Interviewer: A tyrosine stands out in this site on a dehydrogenase from Marinobacterium, offering both an aromatic ring and a hydrogen-bonding hydroxyl.

The target sequence is: MTDFHTYHLNLLKLAYNNLIKQPPFDDPAITSVDAEFLEQFAALTEGFEQHEPWVYEEGPLLISRLVRAYPHLVHLVARDLFWLFGGDCLHHMPDEELALFSQLDEARAEAERKGEAFDYLAERTRLFN

The starting minibinder, 63 residues long, is: SKITEPLKFKFNGKEYILTEDEIIEKAKSLSKDDREIFIIAVVQGNQYQKKLGELFLKLKSIQ

Co-folded model of the target and the binder:
């Protein structure tokens, strides 16, 4: 079973591990601005792992920066993370995607109301296939 | 029930194009923590594959 928190934590790790292998982040002469982005991404991942609430204020800003400054790398960050952080991030998501994520969130909320465990990754996999 | 075409996904900055059997063998070679991330990479790269649920269950059953 992969719950909501673990699933999204692993998405953050996957994205970071892919990003660090791509230009401009793989360049030994990386700029301080680009290095700061990676540091912020790593800090966001750690804060999410520790359940720190500030990640929901900073996450949307970091995704906005990704979209504006690194459009060639946006595909390496799962759409789930756009949904997770919400706010202005949702402007980058088509209605079909929003509907699927809304449906998944409603199913999770229903399971929570019933006191039932929710295998988030399994249900997401079923819904999106 | 077996996926017959190779699946494409990115993991640790490398693009993989692997058959189902190769994905299972790669997963077995990884630490538990890395395998969890690898499974998500496969899912994310192939989220509209009809038989992904069956492959997912196989991958989750690895020790």
């Amino acid at each position: 079973m992969t719950d909501f928190h673990t699933y999204h934590l692993n998405l953050l790790k996957l994205a970071y591990n892919n990003l660090i292998k791509q230009p401009p982040f793989d360049d030994p002469a990386i700029t301080s601005v680009d290095a700061e982005f990676l540091e912020q991404f790593a800090a966001l991942t750690e804060g999410f792992e520790q359940h720190e609430p500030w990640v929901y204020e900073e996450g949307p800003l970091l995704i906005s920066r990704l979209v504006r400054a690194y459009p060639h790398l946006v595909h390496l960050v799962a759409r789930d993370l756009f949904w997770l952080f919400g706010g202005d991030c949702l402007h980058h998501m088509p209605d079909e995607e929003l509907a699927l994520f809304s449906q998944l969130d409603e199913a999770r909320a229903e399971a929570e109301r019933k006191g039932e465990a929710f295998d988030y990754l399994a249900e997401r996999t079923r819904l999106f296939n | 029930s077996k996926i017959t075409e190779p699946l494409k996904f990115k993991f640790n900055g490398k693009e993989y194009i692997l058959t189902e059997d190769e994905i299972i063998e790669k997963a077995k070679s990884l630490s538990k923590d890395d395998r969890e991330i690898f499974i998500i990479a496969v899912v994310q790269g192939n989220q509209y594959q009809k038989k992904l649920g069956e492959l997912f269950l196989k991958l989750k059953s690895i020790q």

How do they meet?

Designer: The binder's second helix lies against that tyrosine, target Tyr7, and nearby Leu11 and Leu14, while its first strand and third helix add flanking contacts. All structures and outcomes here are computed, with no measured affinities behind them.

Interviewer: What does K10I/Y48K do?

Designer: The modelled interface improves greatly, making this the running best. On the binder's first strand, Ile10 gives up lysine's hydrogen bond to target His75 but stays against Leu76, plausibly a better partner for a nonpolar side chain. Binder loop position 48 only grazes the target either way. This step alone cannot divide the credit.

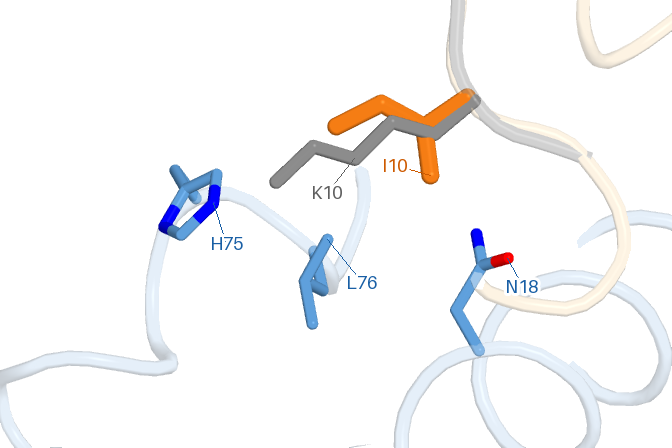
K10I near target Asn18, His75 and Leu76, with the old side chain gray, the new one orange and target residues blue. Dashes in these pictures mark polar contacts in a single prediction; some don't hold up in repeat predictions, and the text doesn't count them.

Interviewer: And A41M, in the second helix?

Designer: Predicted affinity falls sharply. Binder Ala41 rests against target Leu14, and with methionine the binder cannot be placed reliably. There is probably too little room for a long side chain.

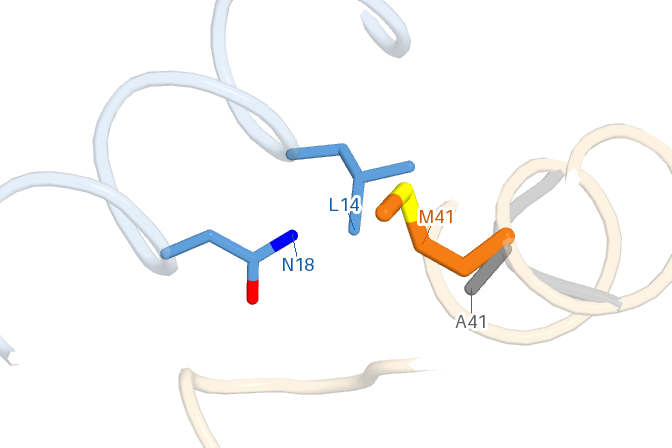
A41M overlaid on the earlier design's pose, with target Leu14 and Asn18.

Interviewer: What about A41Y?

Designer: It scores far below the running best, again without a dependable pose. Neither a flexible chain nor a ring substitutes for alanine against target Leu14, suggesting that the helices sit too close for bulk.

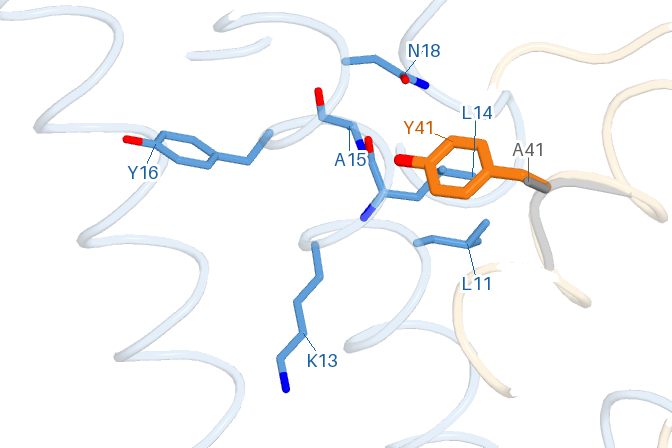
A41Y overlaid on the earlier design's pose, with target residues including Leu11, Leu14 and Asn18.

Interviewer: How does I40V fare, next door?

Designer: It is a far better predicted binder and becomes the running best. Binder Val40 keeps isoleucine's contacts with target Tyr7, Asn10 and Leu11 and adds Leu14, while binder Ile10 gains a backbone hydrogen bond to target Asn18. Removing one carbon may let the helix settle closer.

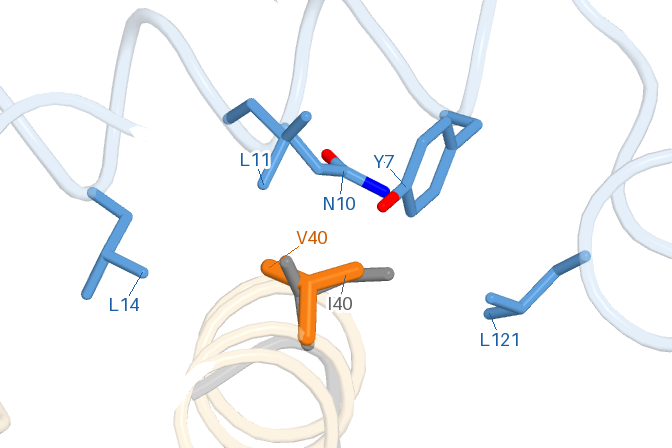
I40V among target Tyr7, Asn10, Leu11, Leu14 and Leu121.

Interviewer: What happens with N12T, in the loop after the first strand?

Designer: Predicted affinity falls, so asparagine stays. Both residues make a backbone hydrogen bond to target Asn18, and the contacts leave the difference unexplained.

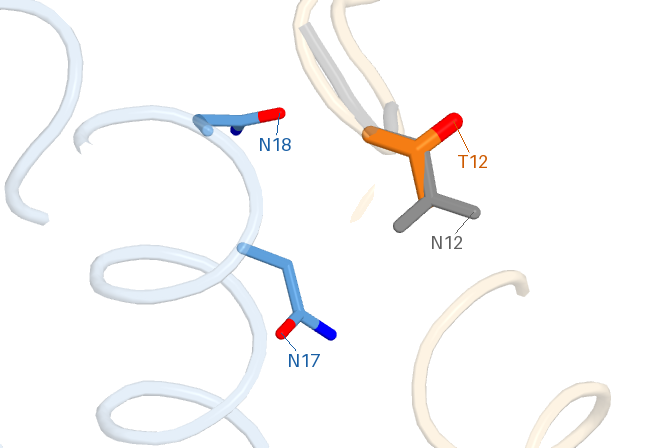
N12T beside target Asn17 and Asn18.

Interviewer: And I37M, back in the second helix?

Designer: The modelled interface deteriorates badly. Methionine retains isoleucine's contacts with target Lys13 and Leu14 and adds Asn10. Despite other gains, binder Val40 loses target Asn10, binder Val43 loses target Leu121, and binder Ile10 loses its backbone hydrogen bond. The longer chain may shift how the binder sits.

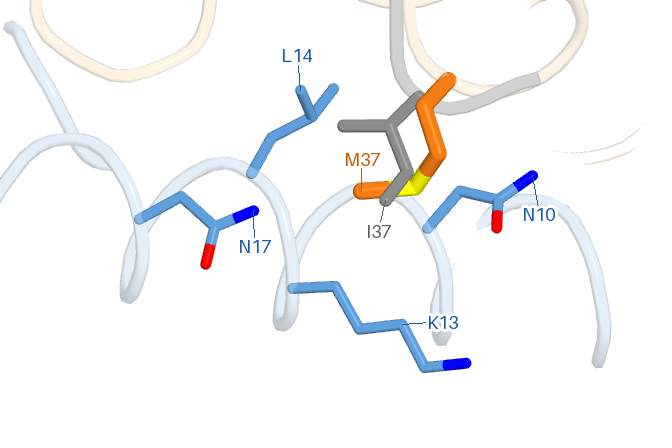
I37M with target Asn10, Lys13, Leu14 and Asn17.

Interviewer: What comes of F11Y/K60L?

Designer: The pair scores far below the running best. Binder strand position 11 only brushes target Leu14 and Asn18 with either ring. In the binder's third helix, Leu60 loses lysine's hydrogen bond to target Thr2. That loss is a suspect, but this step cannot separate the changes.

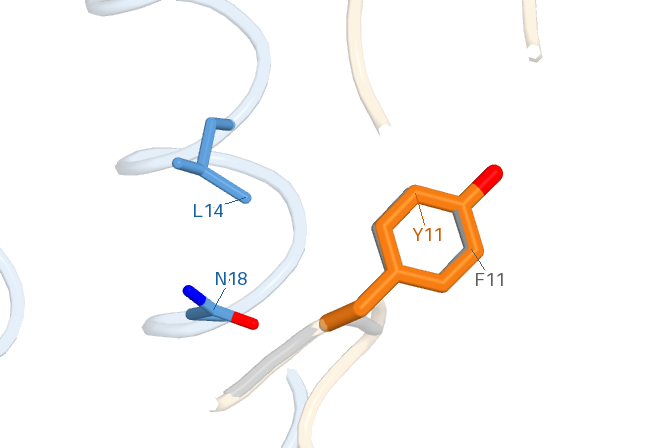
F11Y beside target Leu14 and Asn18.

Interviewer: What if K48Y restores the loop's tyrosine?

Designer: Predicted affinity is essentially unchanged, and lysine stays. Where lysine grazes target Asn129, tyrosine lies against target Phe128, as binder Gln47 now does too, without evident benefit. This suggests that K10I drives the gain in the first step.

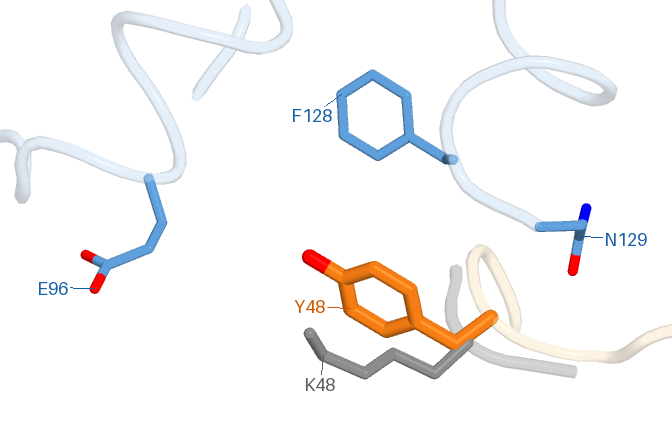
K48Y with target Glu96, Phe128 and Asn129.

Interviewer: How about I37N?

Designer: It is a much poorer predicted binder, with no trustworthy placement. Isoleucine covers target Leu14 and Lys13, whose side chain has a long hydrocarbon stem. A polar amide probably suits that surface poorly.

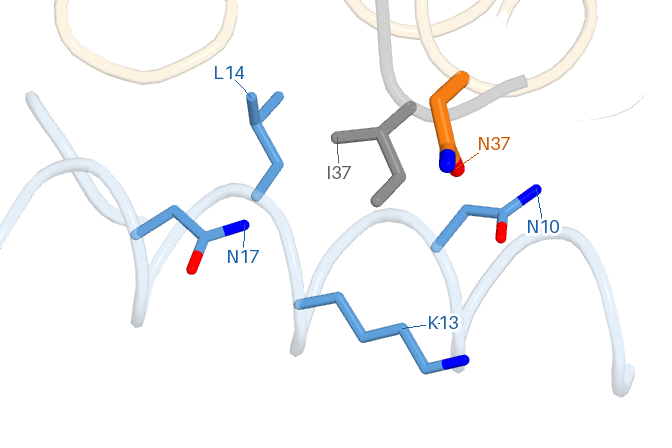
I37N with target Asn10, Lys13, Leu14 and Asn17.

Interviewer: And V40N/G53K?

Designer: Predicted affinity falls steeply, and the pose becomes uncertain. Asparagine puts a polar group where binder Val40 meets target Tyr7, Leu11 and Leu14. Lysine adds bulk where Gly53, in the binder's third helix, skims target Thr125. Either could be responsible.

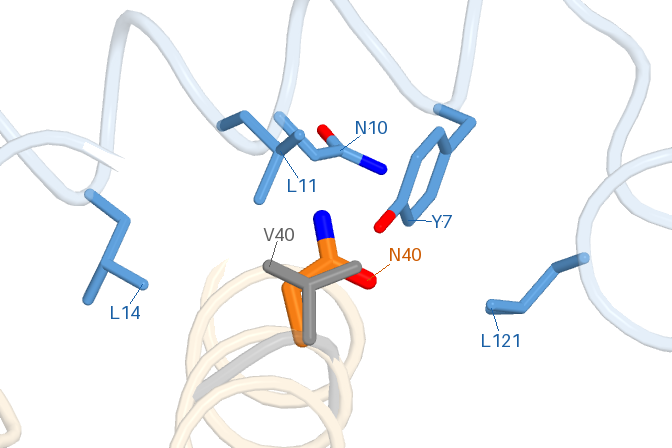
V40N overlaid on the earlier design's pose, with target Tyr7, Asn10, Leu11, Leu14 and Leu121.

Interviewer: Where does I37L/Q47S land?

Designer: It scores far below the running best. Binder Leu37 trades target Leu14 for Asn10, and the binder's loop Ser47 lacks glutamine's hydrogen bond to target Arg124. As with I37M, binder Ile10 loses its backbone bond, hinting that isoleucine's shape matters, though the serine may share the blame.

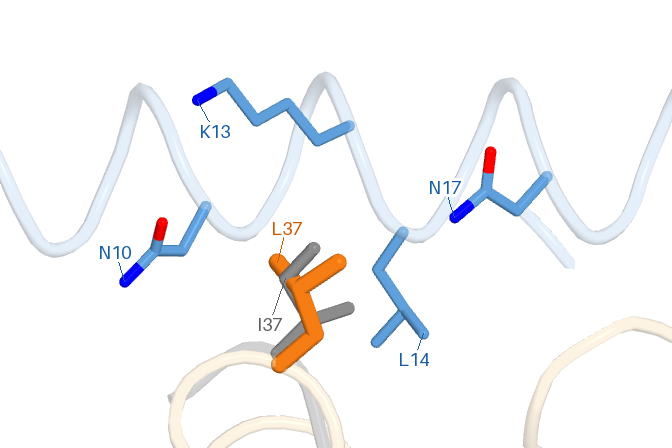
I37L with target Asn10, Lys13, Leu14 and Asn17.

Interviewer: What does E36A do in the second helix?

Designer: It scores about level and is not kept. Glutamate only skirts target Thr2 and Asn10, and alanine just the latter. Meanwhile binder Lys60 swaps its hydrogen bond with target Thr2 for a salt bridge to target Asp119, perhaps an even exchange.

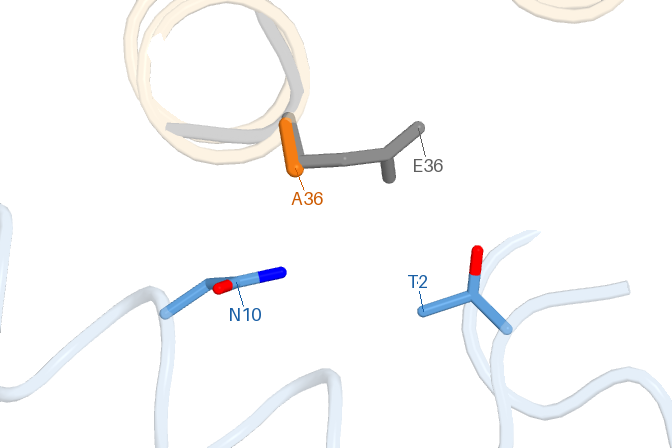
E36A near target Thr2 and Asn10.

Interviewer: And K60L by itself?

Designer: The modelled interface deteriorates severely. Leucine loses the hydrogen bond to target Thr2 and scarcely reaches target Met1, while binder Ile10 loses its backbone bond. The position seems to need a long polar side chain. This change could account for the F11Y/K60L result, though it does not show F11Y to be harmless.

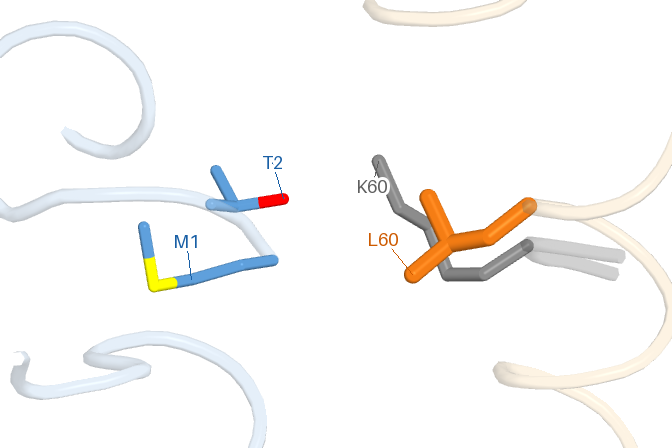
K60L near target Met1 and Thr2.

Interviewer: What about K26M, in the first helix?

Designer: Predicted affinity holds about steady, and the running best stands. Neither residue makes lasting contact with the target, which probably explains the indifference.

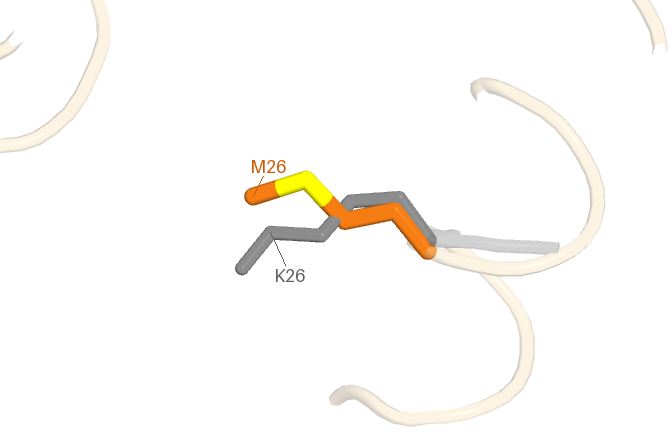
K26M, with no target residue near enough to draw.

Interviewer: How does F11S/Q44F turn out?

Designer: It is a far poorer predicted binder, lacking a reliable pose. Gln44, in the binder's second helix, hydrogen-bonds to target Tyr7 and Asp80 while nestling against Leu11 and Ala78. A phenylalanine ring cannot supply those bonds. Serine also removes a ring that may support the binder's fold, so the cause remains open.

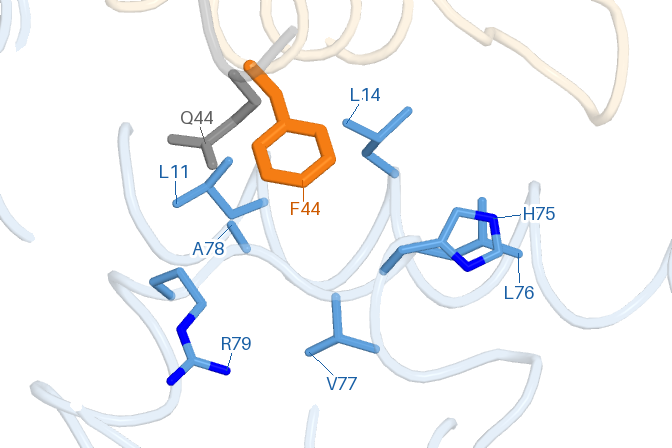
Q44F with target residues including Leu11, Leu14, Ala78 and Arg79.

Interviewer: And I10V/K50Y?

Designer: Predicted affinity falls a long way. Binder Val10 still touches target Leu76 and Asn18, but without the backbone hydrogen bond to Asn18. The binder's loop Tyr50 likewise loses lysine's backbone bond to target Asn129. Side chains may help position these backbones, but neither change is isolated.

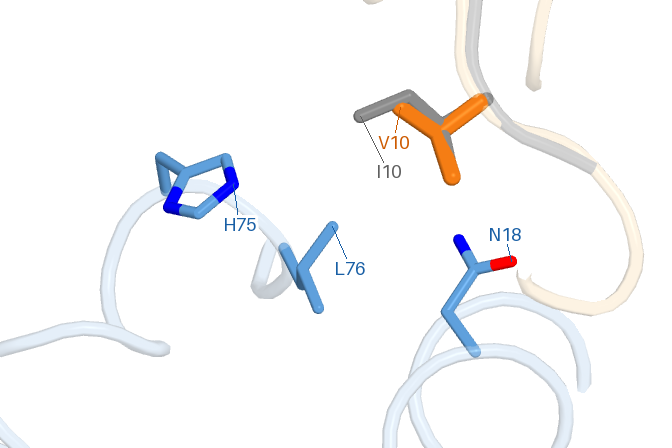
I10V near target Asn18, His75 and Leu76.

Interviewer: What does F56V do in the third helix?

Designer: Predicted affinity rises, giving a new running best. Valine keeps phenylalanine's contact with target Leu121 but gives up Ala122. Binder Gln49 gains a backbone hydrogen bond to target Asn129, while binder Val43 loses target Leu121. The smaller side chain may let the preceding loop approach the target's tail.

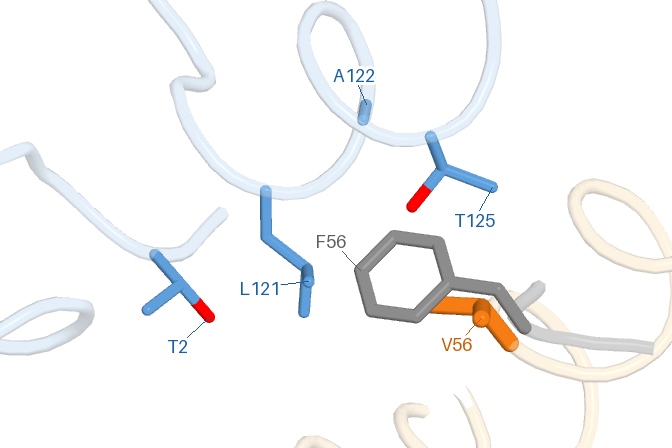
F56V with target Thr2, Leu121, Ala122 and Thr125.

Interviewer: And K60R?

Designer: It scores about the same, so lysine stays. Arginine replaces the hydrogen bond to target Thr2 with a salt bridge to target Asp119. Either long, positive residue apparently finds a polar partner here.

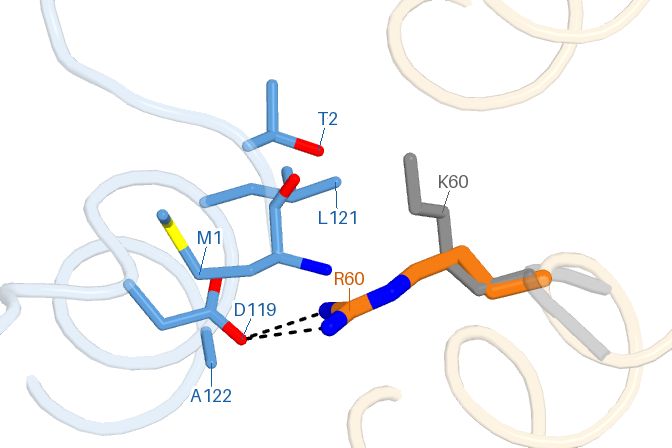
K60R with target residues including Thr2, Asp119 and Leu121.

Interviewer: Which design is best overall?

Designer: The one carrying K10I/I40V/Y48K/F56V, a far better predicted binder than the start, with a confidently modelled interface.

Its sequence is: SKITEPLKFIFNGKEYILTEDEIIEKAKSLSKDDREIFIVAVVQGNQKQKKLGELVLKLKSIQ

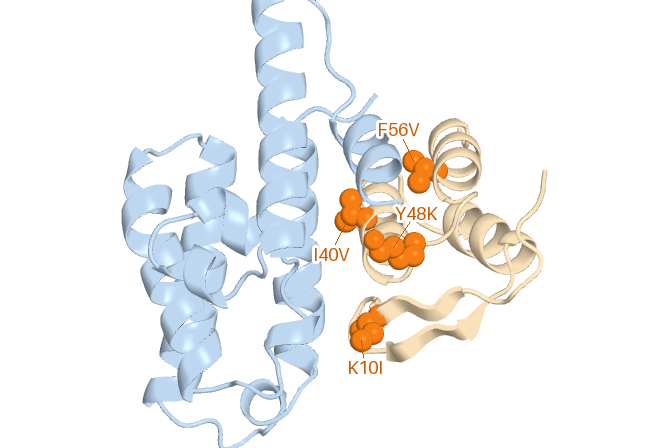
The whole final complex, with the target pale blue, the binder pale orange and side chains that differ from the start as orange spheres.

Interviewer: What does this target want from a binder?

Designer: The predictions favor a closely fitting second helix with compact nonpolar side chains: isoleucine at 37 against target Lys13 and Leu14, valine at 40 among target Tyr7, Asn10, Leu11 and Leu14, and alanine at 41 against target Leu14. On the flanks they favor valine at 56 against target Leu121 and probably isoleucine at 10 against target Leu76.

Around that core, they favor lysine or arginine at binder position 60, near target Thr2 and Asp119, and asparagine over threonine at binder position 12. The best model also has binder Gln44 bonding to target Tyr7 and Asp80, and binder Gln47 to target Arg124, though neither glutamine is changed alone. Backbone hydrogen bonds reach target Asn18 and Asn129.

The predictions argue against bulk at binder position 41, methionine or asparagine at 37, leucine at 60 and, less certainly, a polar residue at 40. Close fit appears to matter more here than extra contacts.